# Designing a minibinder against GroES

The binder covers a surface of the bacterial co-chaperonin GroES made of exposed strand edges, their adjoining loops and a small hydrophobic patch bordered by charged side chains.

Target sequence: MKLHPMEDRIVVRPAESEERTASGLVIPDTAKEKPQQGEVLAVGPGRRAEASGEIIPLDVKVGDRVVYSKYGGTEISVDGEDLLILSSRDVLAKVEK

Starting binder, 63 residues: GNHNHGSKYYLEYDIFVWPKGKPYAFVLAKWYDSEKEMLKYLKKYEKEYPGYEVLAQVSRFKN

Folding the sequences together gives this model.
Amino acid sequence: MKLHPMEDRIVVRPAESEERTASGLVIPDTAKEKPQQGEVLAVGPGRRAEASGEIIPLDVKVGDRVVYSKYGGTEISVDGEDLLILSSRDVLAKVEK
Amino acid sequence: GNHNHGSKYYLEYDIFVWPKGKPYAFVLAKWYDSEKEMLKYLKKYEKEYPGYEVLAQVSRFKN
């Protein structure tokens, strides 16, 4: 990826999602709020600590699956692909196996 | 299954759990290799987390 996020920012590729019932039926539309999920494509170097000036690296790495808040992100297009730039604060969880 | 092996997309089978009314307070966010496995844990977590939202979804990621 030729895009290098600054500070605590990350670049995420949004995933498309479909809800399932316990019987495996697809629910293509639901009134419930659902998580926004994506794959981390790039990670900034981290934040500078106010007291020491040291760089505090992010706890997110390329390839991680994250749930995020879209409202804080910036949409961008890179090589015809729609991506999202987030701050680390916008990452709500890592999705673990 | 649809795994990340040369296809244009691959699938993840996810479960998320959070308290009702608090959509950003996830207590569980996990993914599985198959729909069958995901549905097994969906049934388990629906019983274990009364009063929570329990969501199962299939997410499609680009290779």

All structures, and all gains or losses in binding, are computed rather than measured. Each variant makes one or more changes to the current lead, the best binder up to that point.

## 1. F26W, E35D, E53Q

In the starting binder, loop residue Phe26 rests on target Pro35, Val67 and Ala93. Glu35, in the binder's helix, forms a salt bridge with target Arg20, and Glu53, in its third strand, grazes target Lys32.

Predicted affinity decreases, and the variant is dropped. It has no reliable modelled pose, so any reason is tentative: tryptophan may crowd the patch, or the shorter aspartate may reach the arginine poorly.

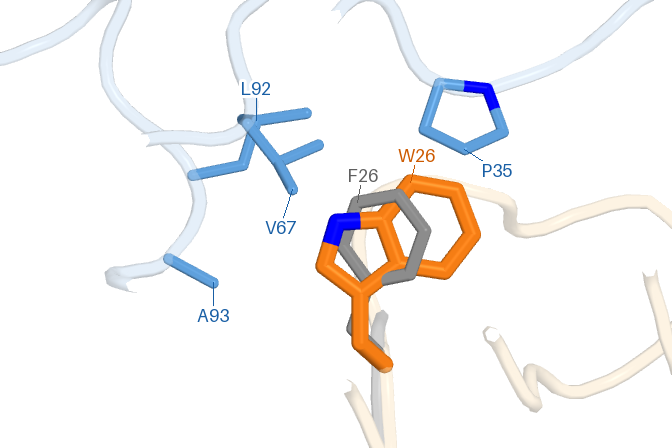
F26W, with the old side chain in gray, the new one in orange, and target Pro35, Val67, Leu92 and Ala93 in blue. Each close-up shows one of several predicted models, with close polar atoms joined by dashes; the text counts only contacts that most of the models share.

## 2. L39P, K43R

Binder helix residues Leu39 and Lys43 both lie against target Ala22, and the leucine also meets target Gly24.

The pair is predicted to be deleterious and is discarded. The binder cannot be placed with confidence. Proline, which lacks a backbone hydrogen-bond donor, plausibly disrupts the helix, though its effect is not isolated.

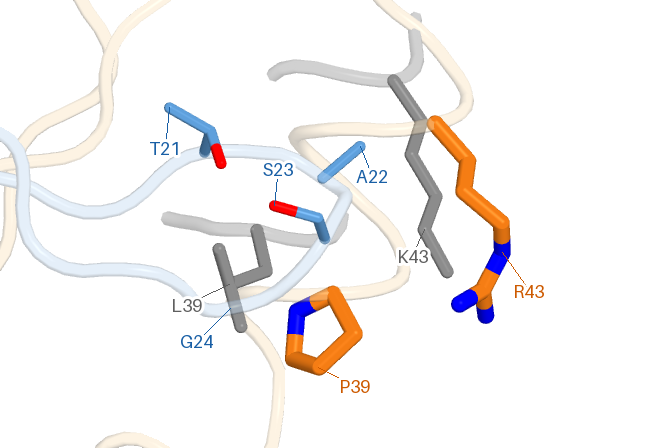
L39P and K43R beside target Thr21, Ala22, Ser23 and Gly24.

## 3. F16I, L39H, K62R

Phe16, in the binder's first strand, covers target Pro35, Val67 and Val95. Binder Leu39 contacts target Ala22 and Gly24, while binder Lys62 leans on target Arg13 and makes a backbone hydrogen bond to it.

Predicted affinity decreases, leaving the starting design as the current lead. The new contacts are uncertain. Isoleucine may cover too little of the patch, and histidine may suit the small nonpolar loop contact less well than leucine.

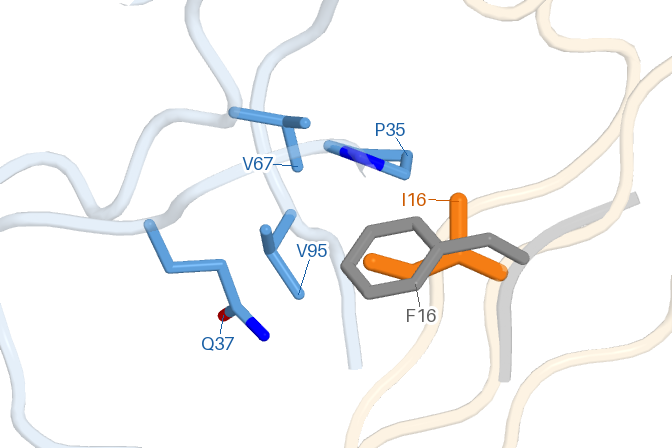
F16I with target Pro35, Gln37, Val67 and Val95.

## 4. K30R, W31H

In the binder's second strand, Trp31 lies along target Val95, Glu96 and Lys97, pairing backbones with the glutamate. Binder Lys30 only brushes that stretch.

The changes are predicted to be neutral and are not kept. The new arginine finds no lasting partner, the histidine hardly reaches target Glu96, and the backbone pairing there is lost. Contacts gained elsewhere, including a hydrogen bond from binder Gln57 to target Glu19, may compensate.

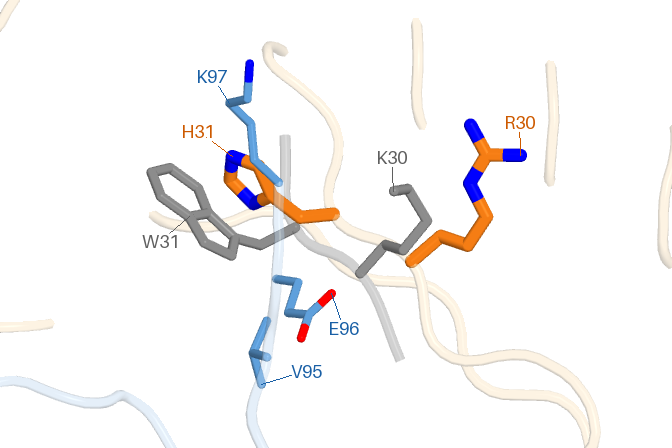
W31H and K30R opposite target Val95, Glu96 and Lys97.

## 5. K62Y

Lys62 ends the binder's third strand, where it meets target Arg13 through packing and a backbone hydrogen bond.

Predicted affinity is essentially unchanged, so lysine stays. Tyrosine keeps the backbone bond and both packs against and hydrogen-bonds to target Glu16, apparently trading one side-chain contact for another of similar worth.

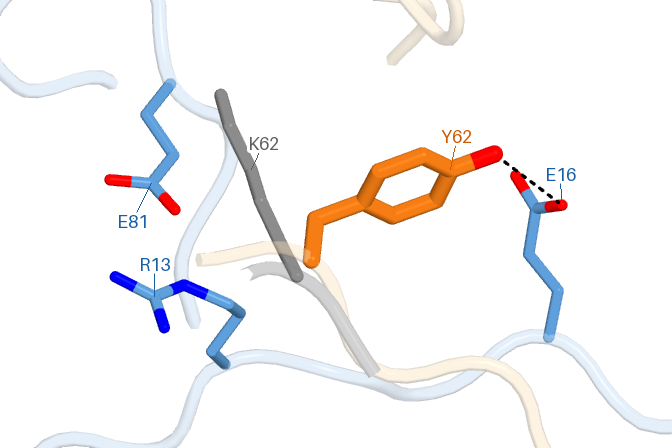
K62Y among target Arg13, Glu16 and Glu81.

## 6. P23L, Y24K

These residues are neighbours in a binder loop. Pro23 has no consistent partner, and Tyr24 touches target Leu92.

Predicted affinity increases, and this variant becomes the current lead. Binder Leu23 reaches target Glu33, Lys34, Pro35 and Leu92, while the lysine preserves the tyrosine's contact. The leucine's added nonpolar coverage is a likely reason, although the two changes are not tested separately.

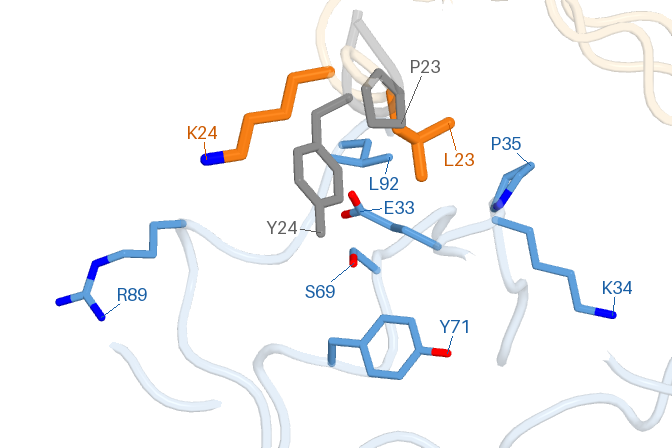
P23L and Y24K near target Glu33, Lys34, Pro35 and Leu92.

## 7. E12W, L55G, V58R

Binder Glu12, in the first strand, forms a salt bridge with target Arg65. In the binder's third strand, Leu55 contacts target Glu19, Lys34 and Pro35. Binder Val58 pairs backbones with target Glu18 and rests against target Arg20.

The combination is predicted to be strongly deleterious and is rejected. No dependable pose emerges. Glycine removes a side chain and may loosen the strand, arginine may repel target Arg20, and tryptophan cannot form the salt bridge.

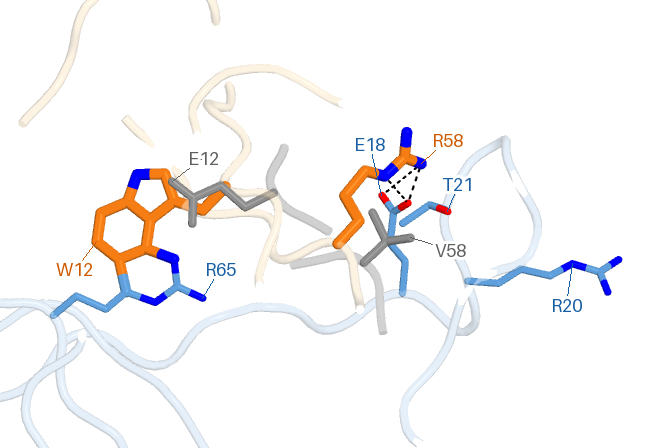
V58R and E12W with target Glu18, Arg20, Thr21 and Arg65.

## 8. E35Y, L55E, V58K

Binder Glu35 and Val58 both engage target Arg20, by charge and by packing respectively. Binder Leu55 sits against target Glu19, Lys34 and Pro35.

Predicted affinity decreases sharply, and the current lead stands. The complex is too uncertain to read, but charge offers an explanation: target Arg20 would lose an acidic partner and gain a lysine neighbour, while target Glu19 would face another glutamate.

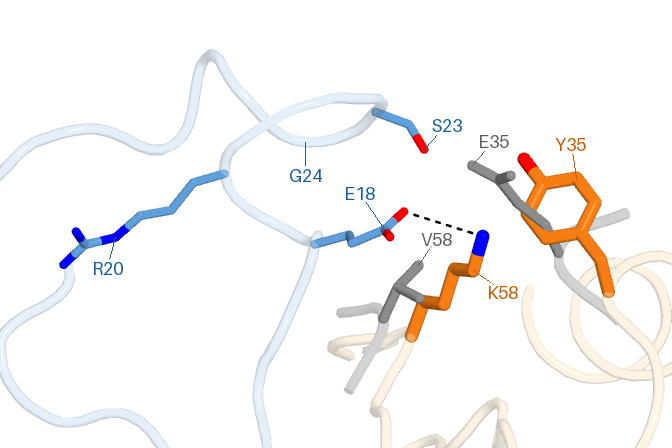
V58K and E35Y with target Glu18, Arg20, Ser23 and Gly24.

## 9. E35M, L42F

Both changes fall in the binder's helix, where Glu35 pairs with the charge of target Arg20. Binder Leu42 touches target Thr21 and Ala22.

This variant is predicted to be deleterious and is set aside. Methionine still lies against target Arg20 but cannot form a salt bridge, and phenylalanine contacts only target Ala22. The missing charge pair is a plausible cause, though the larger ring may contribute.

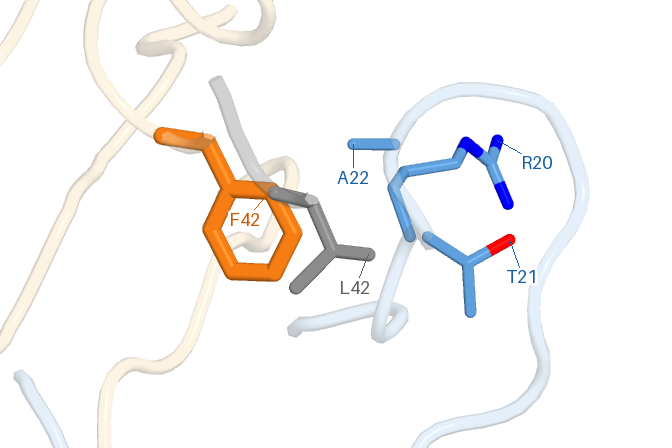
L42F beside target Arg20, Thr21 and Ala22.

## 10. W18R, F26L

In the current lead, first-strand Trp18 covers target Lys34 and Pro35, and binder Phe26 touches target Ala93.

Predicted affinity decreases, so neither change is retained. With no trustworthy pose, one can only infer that arginine covers the proline poorly and brings an unwelcome charge near target Lys34. The leucine's share is unknown.

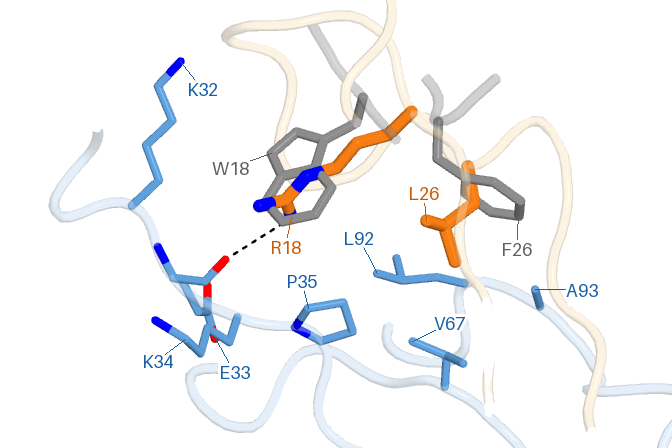
F26L and W18R near target Lys34, Pro35, Val67, Leu92 and Ala93.

## 11. L42Y

From the binder's helix, Leu42 contacts target loop residues Thr21 and Ala22.

The change is predicted to be neutral, and leucine remains. Tyrosine touches only target Thr21. An aromatic ring thus seems tolerable here, which points toward E35M as the costlier change in variant 9 without proving it.

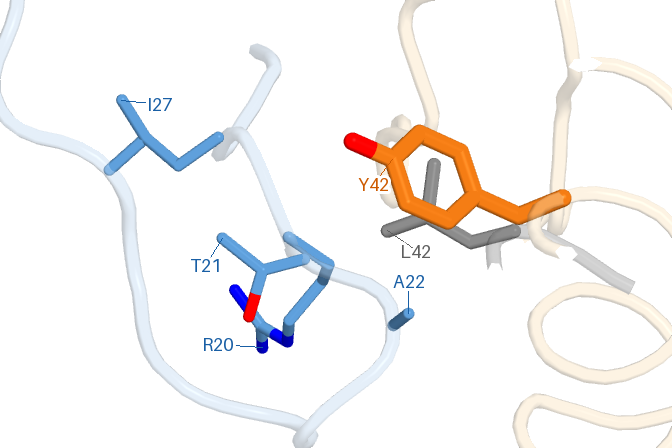
L42Y with target Arg20, Thr21, Ala22 and Ile27.

## 12. I15V

Ile15 belongs to the binder's first strand and makes no sustained contact with the target.

The change is predicted to be beneficial and enters the current lead. Valine does not contact the target either, so there is no direct explanation. Binder Phe16 and Ala29 gain contact with target Val95, and binder Phe26 with target Pro35, while some packing against target Lys34 and Leu92 disappears. The smaller residue may let the sheet settle differently.

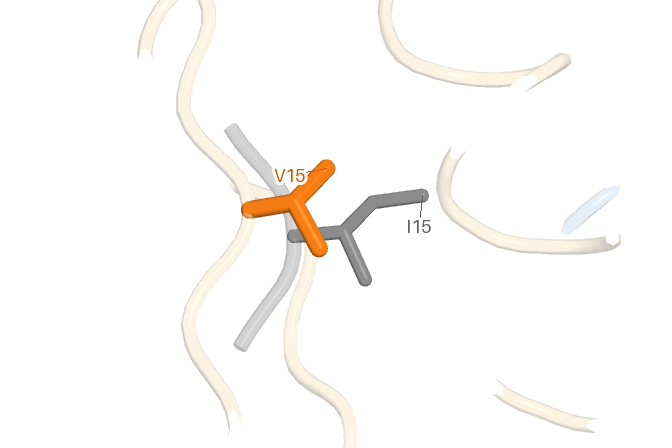
I15V, with no target residue close enough to be drawn.

## 13. A56M, F61L

On the binder's third strand, Ala56 pairs backbones with target Arg20. Binder Phe61 nestles among target Ala15, Gln37, Gly38, Glu39 and Arg65.

A large decrease in predicted affinity rules this variant out. Methionine keeps the backbone bond and adds packing against target Arg20 and Thr21, but binder Met38 loses its contact with that arginine. Leucine reaches only target Arg65. Underfilling the ring's site probably matters, and crowding by the new methionine may too.

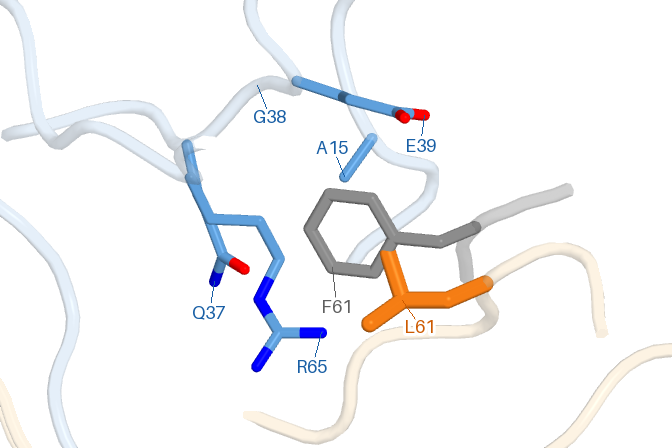
F61L among target Ala15, Gln37, Gly38, Glu39 and Arg65.

## 14. F26I, L55I, V58I

Binder Phe26 now covers target Pro35, Val67, Leu92 and Ala93. Binder Leu55 touches target Glu19 and Pro35, and binder Val58 lies along target Glu18 and Arg20.

Predicted affinity increases, and all three changes are carried forward. Binder Ile26 contacts just target Val67 and Leu92, while the other two isoleucines keep their predecessors' partners. The contacts do not explain the gain. Possibly β-branching at position 55 steadies the strand, or the extra carbon at 58 improves packing.

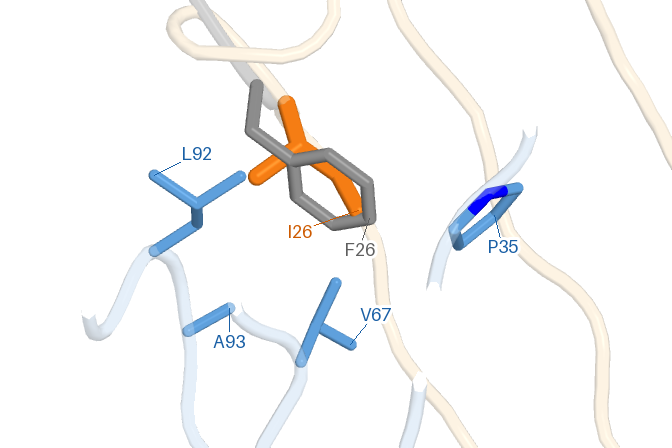
F26I against target Pro35, Val67, Leu92 and Ala93.

## 15. E12Q, F16V, I26E, R60H

Together, binder Phe16 and Ile26 cover target Pro35, Val67, Leu92 and Val95. Binder Glu12 now only skims target Gln37, Arg65 and Val95, and binder Arg60 pairs backbones with target Glu16.

The set is predicted to be highly deleterious and is discarded. Valine reaches only target Pro35, and the new glutamate has no stable contact. Glutamine hydrogen-bonds to target Gln37 and Arg65, and histidine keeps the backbone pairing. The lost hydrophobic coverage seems to outweigh the polar gains.

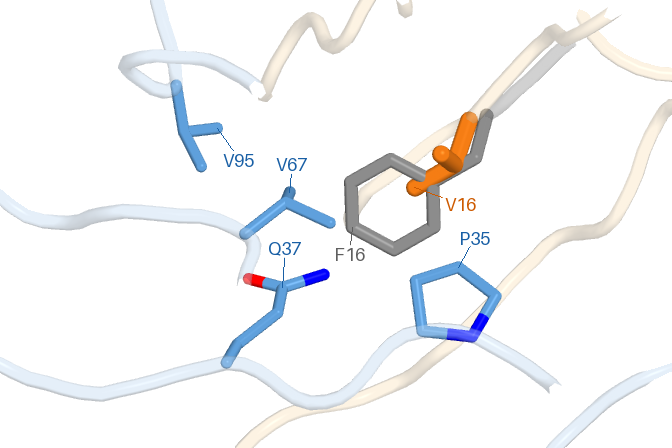
F16V with target Pro35, Gln37, Val67 and Val95.

## 16. W31Q, R60V

Binder Trp31 spans target Val95 to Lys97 and pairs backbones with target Glu96. Binder Arg60 pairs likewise with target Glu16.

Predicted affinity decreases, and the current lead is unchanged. Both backbone pairings survive, but glutamine packs against target Lys97 alone. Lost ring contact could matter, yet variant 4 gives up the tryptophan at no predicted cost. Removing a positive charge near target Glu16 may therefore also be involved.

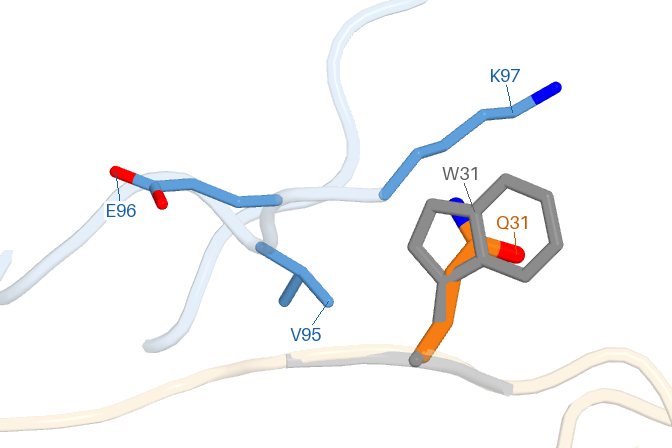
W31Q opposite target Val95, Glu96 and Lys97.

## 17. N4D

Asn4 lies in the binder's N-terminal loop and has no regular partner on the target.

Predicted affinity holds steady, and the change is not adopted. Aspartate also stays out of the interface, which probably explains its lack of effect.

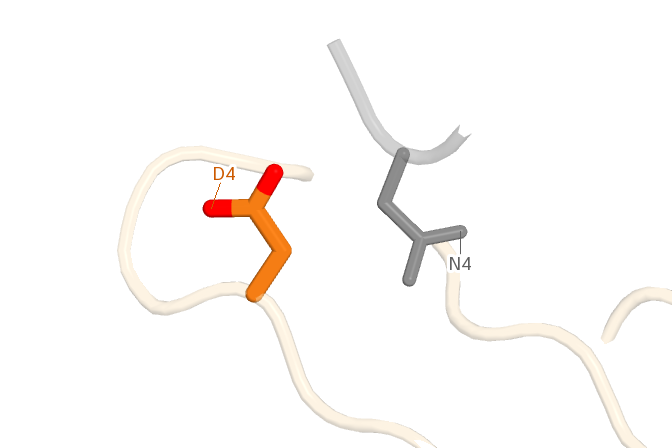
N4D, with the old binder laid onto the new pose and no target residue near enough to draw.

## 18. N2P, S59A, R60K, F61Y

Binder Asn2, near the N terminus, has no persistent target contact. In the binder's third strand, Ser59 hydrogen-bonds to target Ser17 and Gln37. Binder Arg60 pairs backbones with target Glu16, and binder Phe61 fills the site around target Gly38.

These changes are predicted to be beneficial and give a new current lead. Tyrosine packs against target Ala15, Gly38, Glu39 and Arg65 and hydrogen-bonds to target Gln37, which the alanine also touches. Binder Gln57 picks up hydrogen bonds to both of the serine's former partners. Lysine keeps the backbone pairing, and proline stays clear of the target. The rearranged polar network may account for the gain, but no single change can be credited.

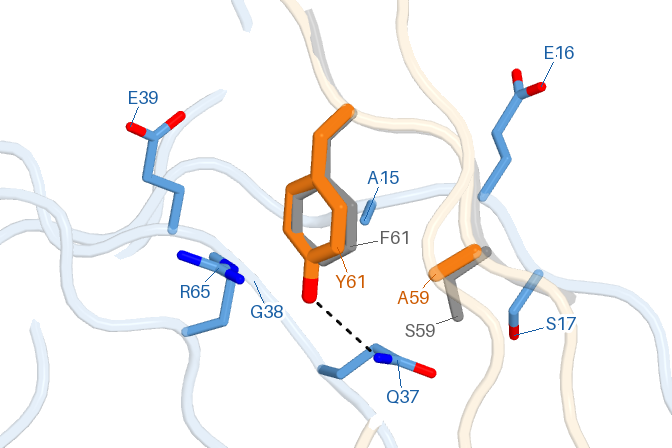
F61Y and S59A near target Ala15, Ser17, Gln37, Gly38, Glu39 and Arg65.

## 19. F16M, A56V, I58T

Binder Phe16 contacts target Pro35, Gln37, Val67 and Val95. Binder Ala56 and Ile58 pair backbones with target Arg20 and Glu18 respectively, and the isoleucine also rests on the arginine.

Predicted affinity decreases greatly, and the variant is dropped. Methionine retains only target Pro35 and Val67. The backbone bonds persist, but as valine gains contact with target Arg20, binder Thr58 and Met38 lose it. Thinner coverage of the patch and disturbed packing around the arginine may both contribute.

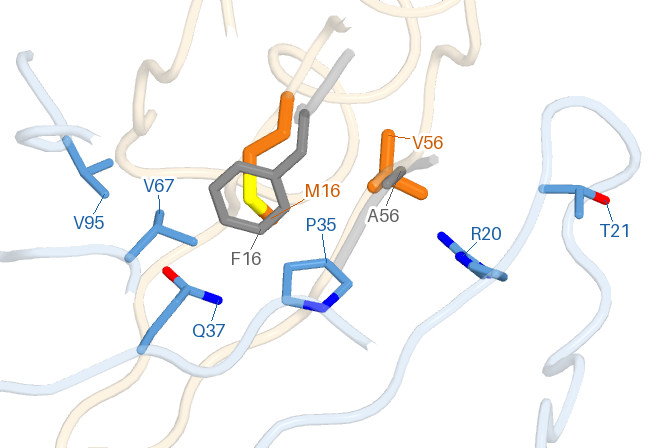
F16M and A56V with target Arg20, Pro35, Gln37, Val67 and Val95.

## The final design

Variant 18 is the best overall, with predicted affinity far above that of the start. It carries N2P, I15V, P23L, Y24K, F26I, L55I, V58I, S59A, R60K and F61Y.

Final sequence: GPHNHGSKYYLEYDVFVWPKGKLKAIVLAKWYDSEKEMLKYLKKYEKEYPGYEVIAQIAKYKN

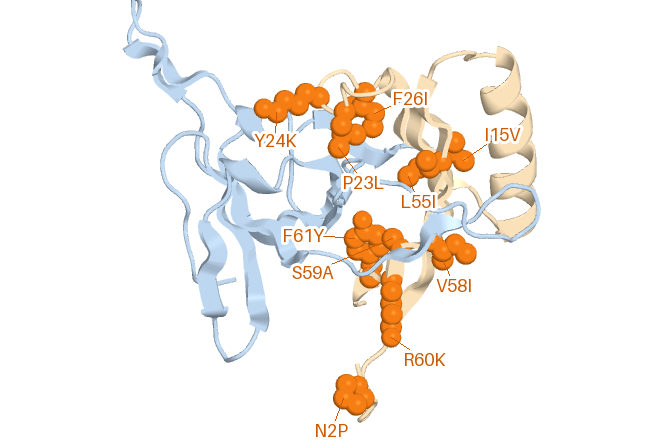
The final complex, with the target in pale blue, the binder in pale orange and side chains that differ from the start as orange spheres.

## What GroES wants from a binder

The predictions favor a binder strand whose positions 56, 58 and 60 pair backbones with target Arg20, Glu18 and Glu16. Since most changes come in groups, the side-chain preferences are inferences. Along that strand they are branched hydrophobic residues at 55 and 58, a small alanine at 56, lysine or arginine at 60, and an aromatic ring at 61, where tyrosine can hydrogen-bond to target Gln37. Target Arg20 appears best served by a salt bridge from binder Glu35 and nonpolar packing from binder Met38 and Ile58.

Over target Pro35, Val67, Leu92 and Val95, the predictions favor broad hydrophobic cover, supplied by binder Phe16, Trp18, Leu23 and Ile26. Binder positions 4, 42 and 62 each tolerate a substitution, the evidence at 31 is mixed, and position 15 suggests that residues outside the interface can matter.

Variants with lower predicted affinity suggest what to avoid in the binder: charges at 18, 26, 55 or 58, loss of the ring at 16 or 61, replacement of Glu35, extra bulk at 56, proline within the helix, and glycine in the pairing strand.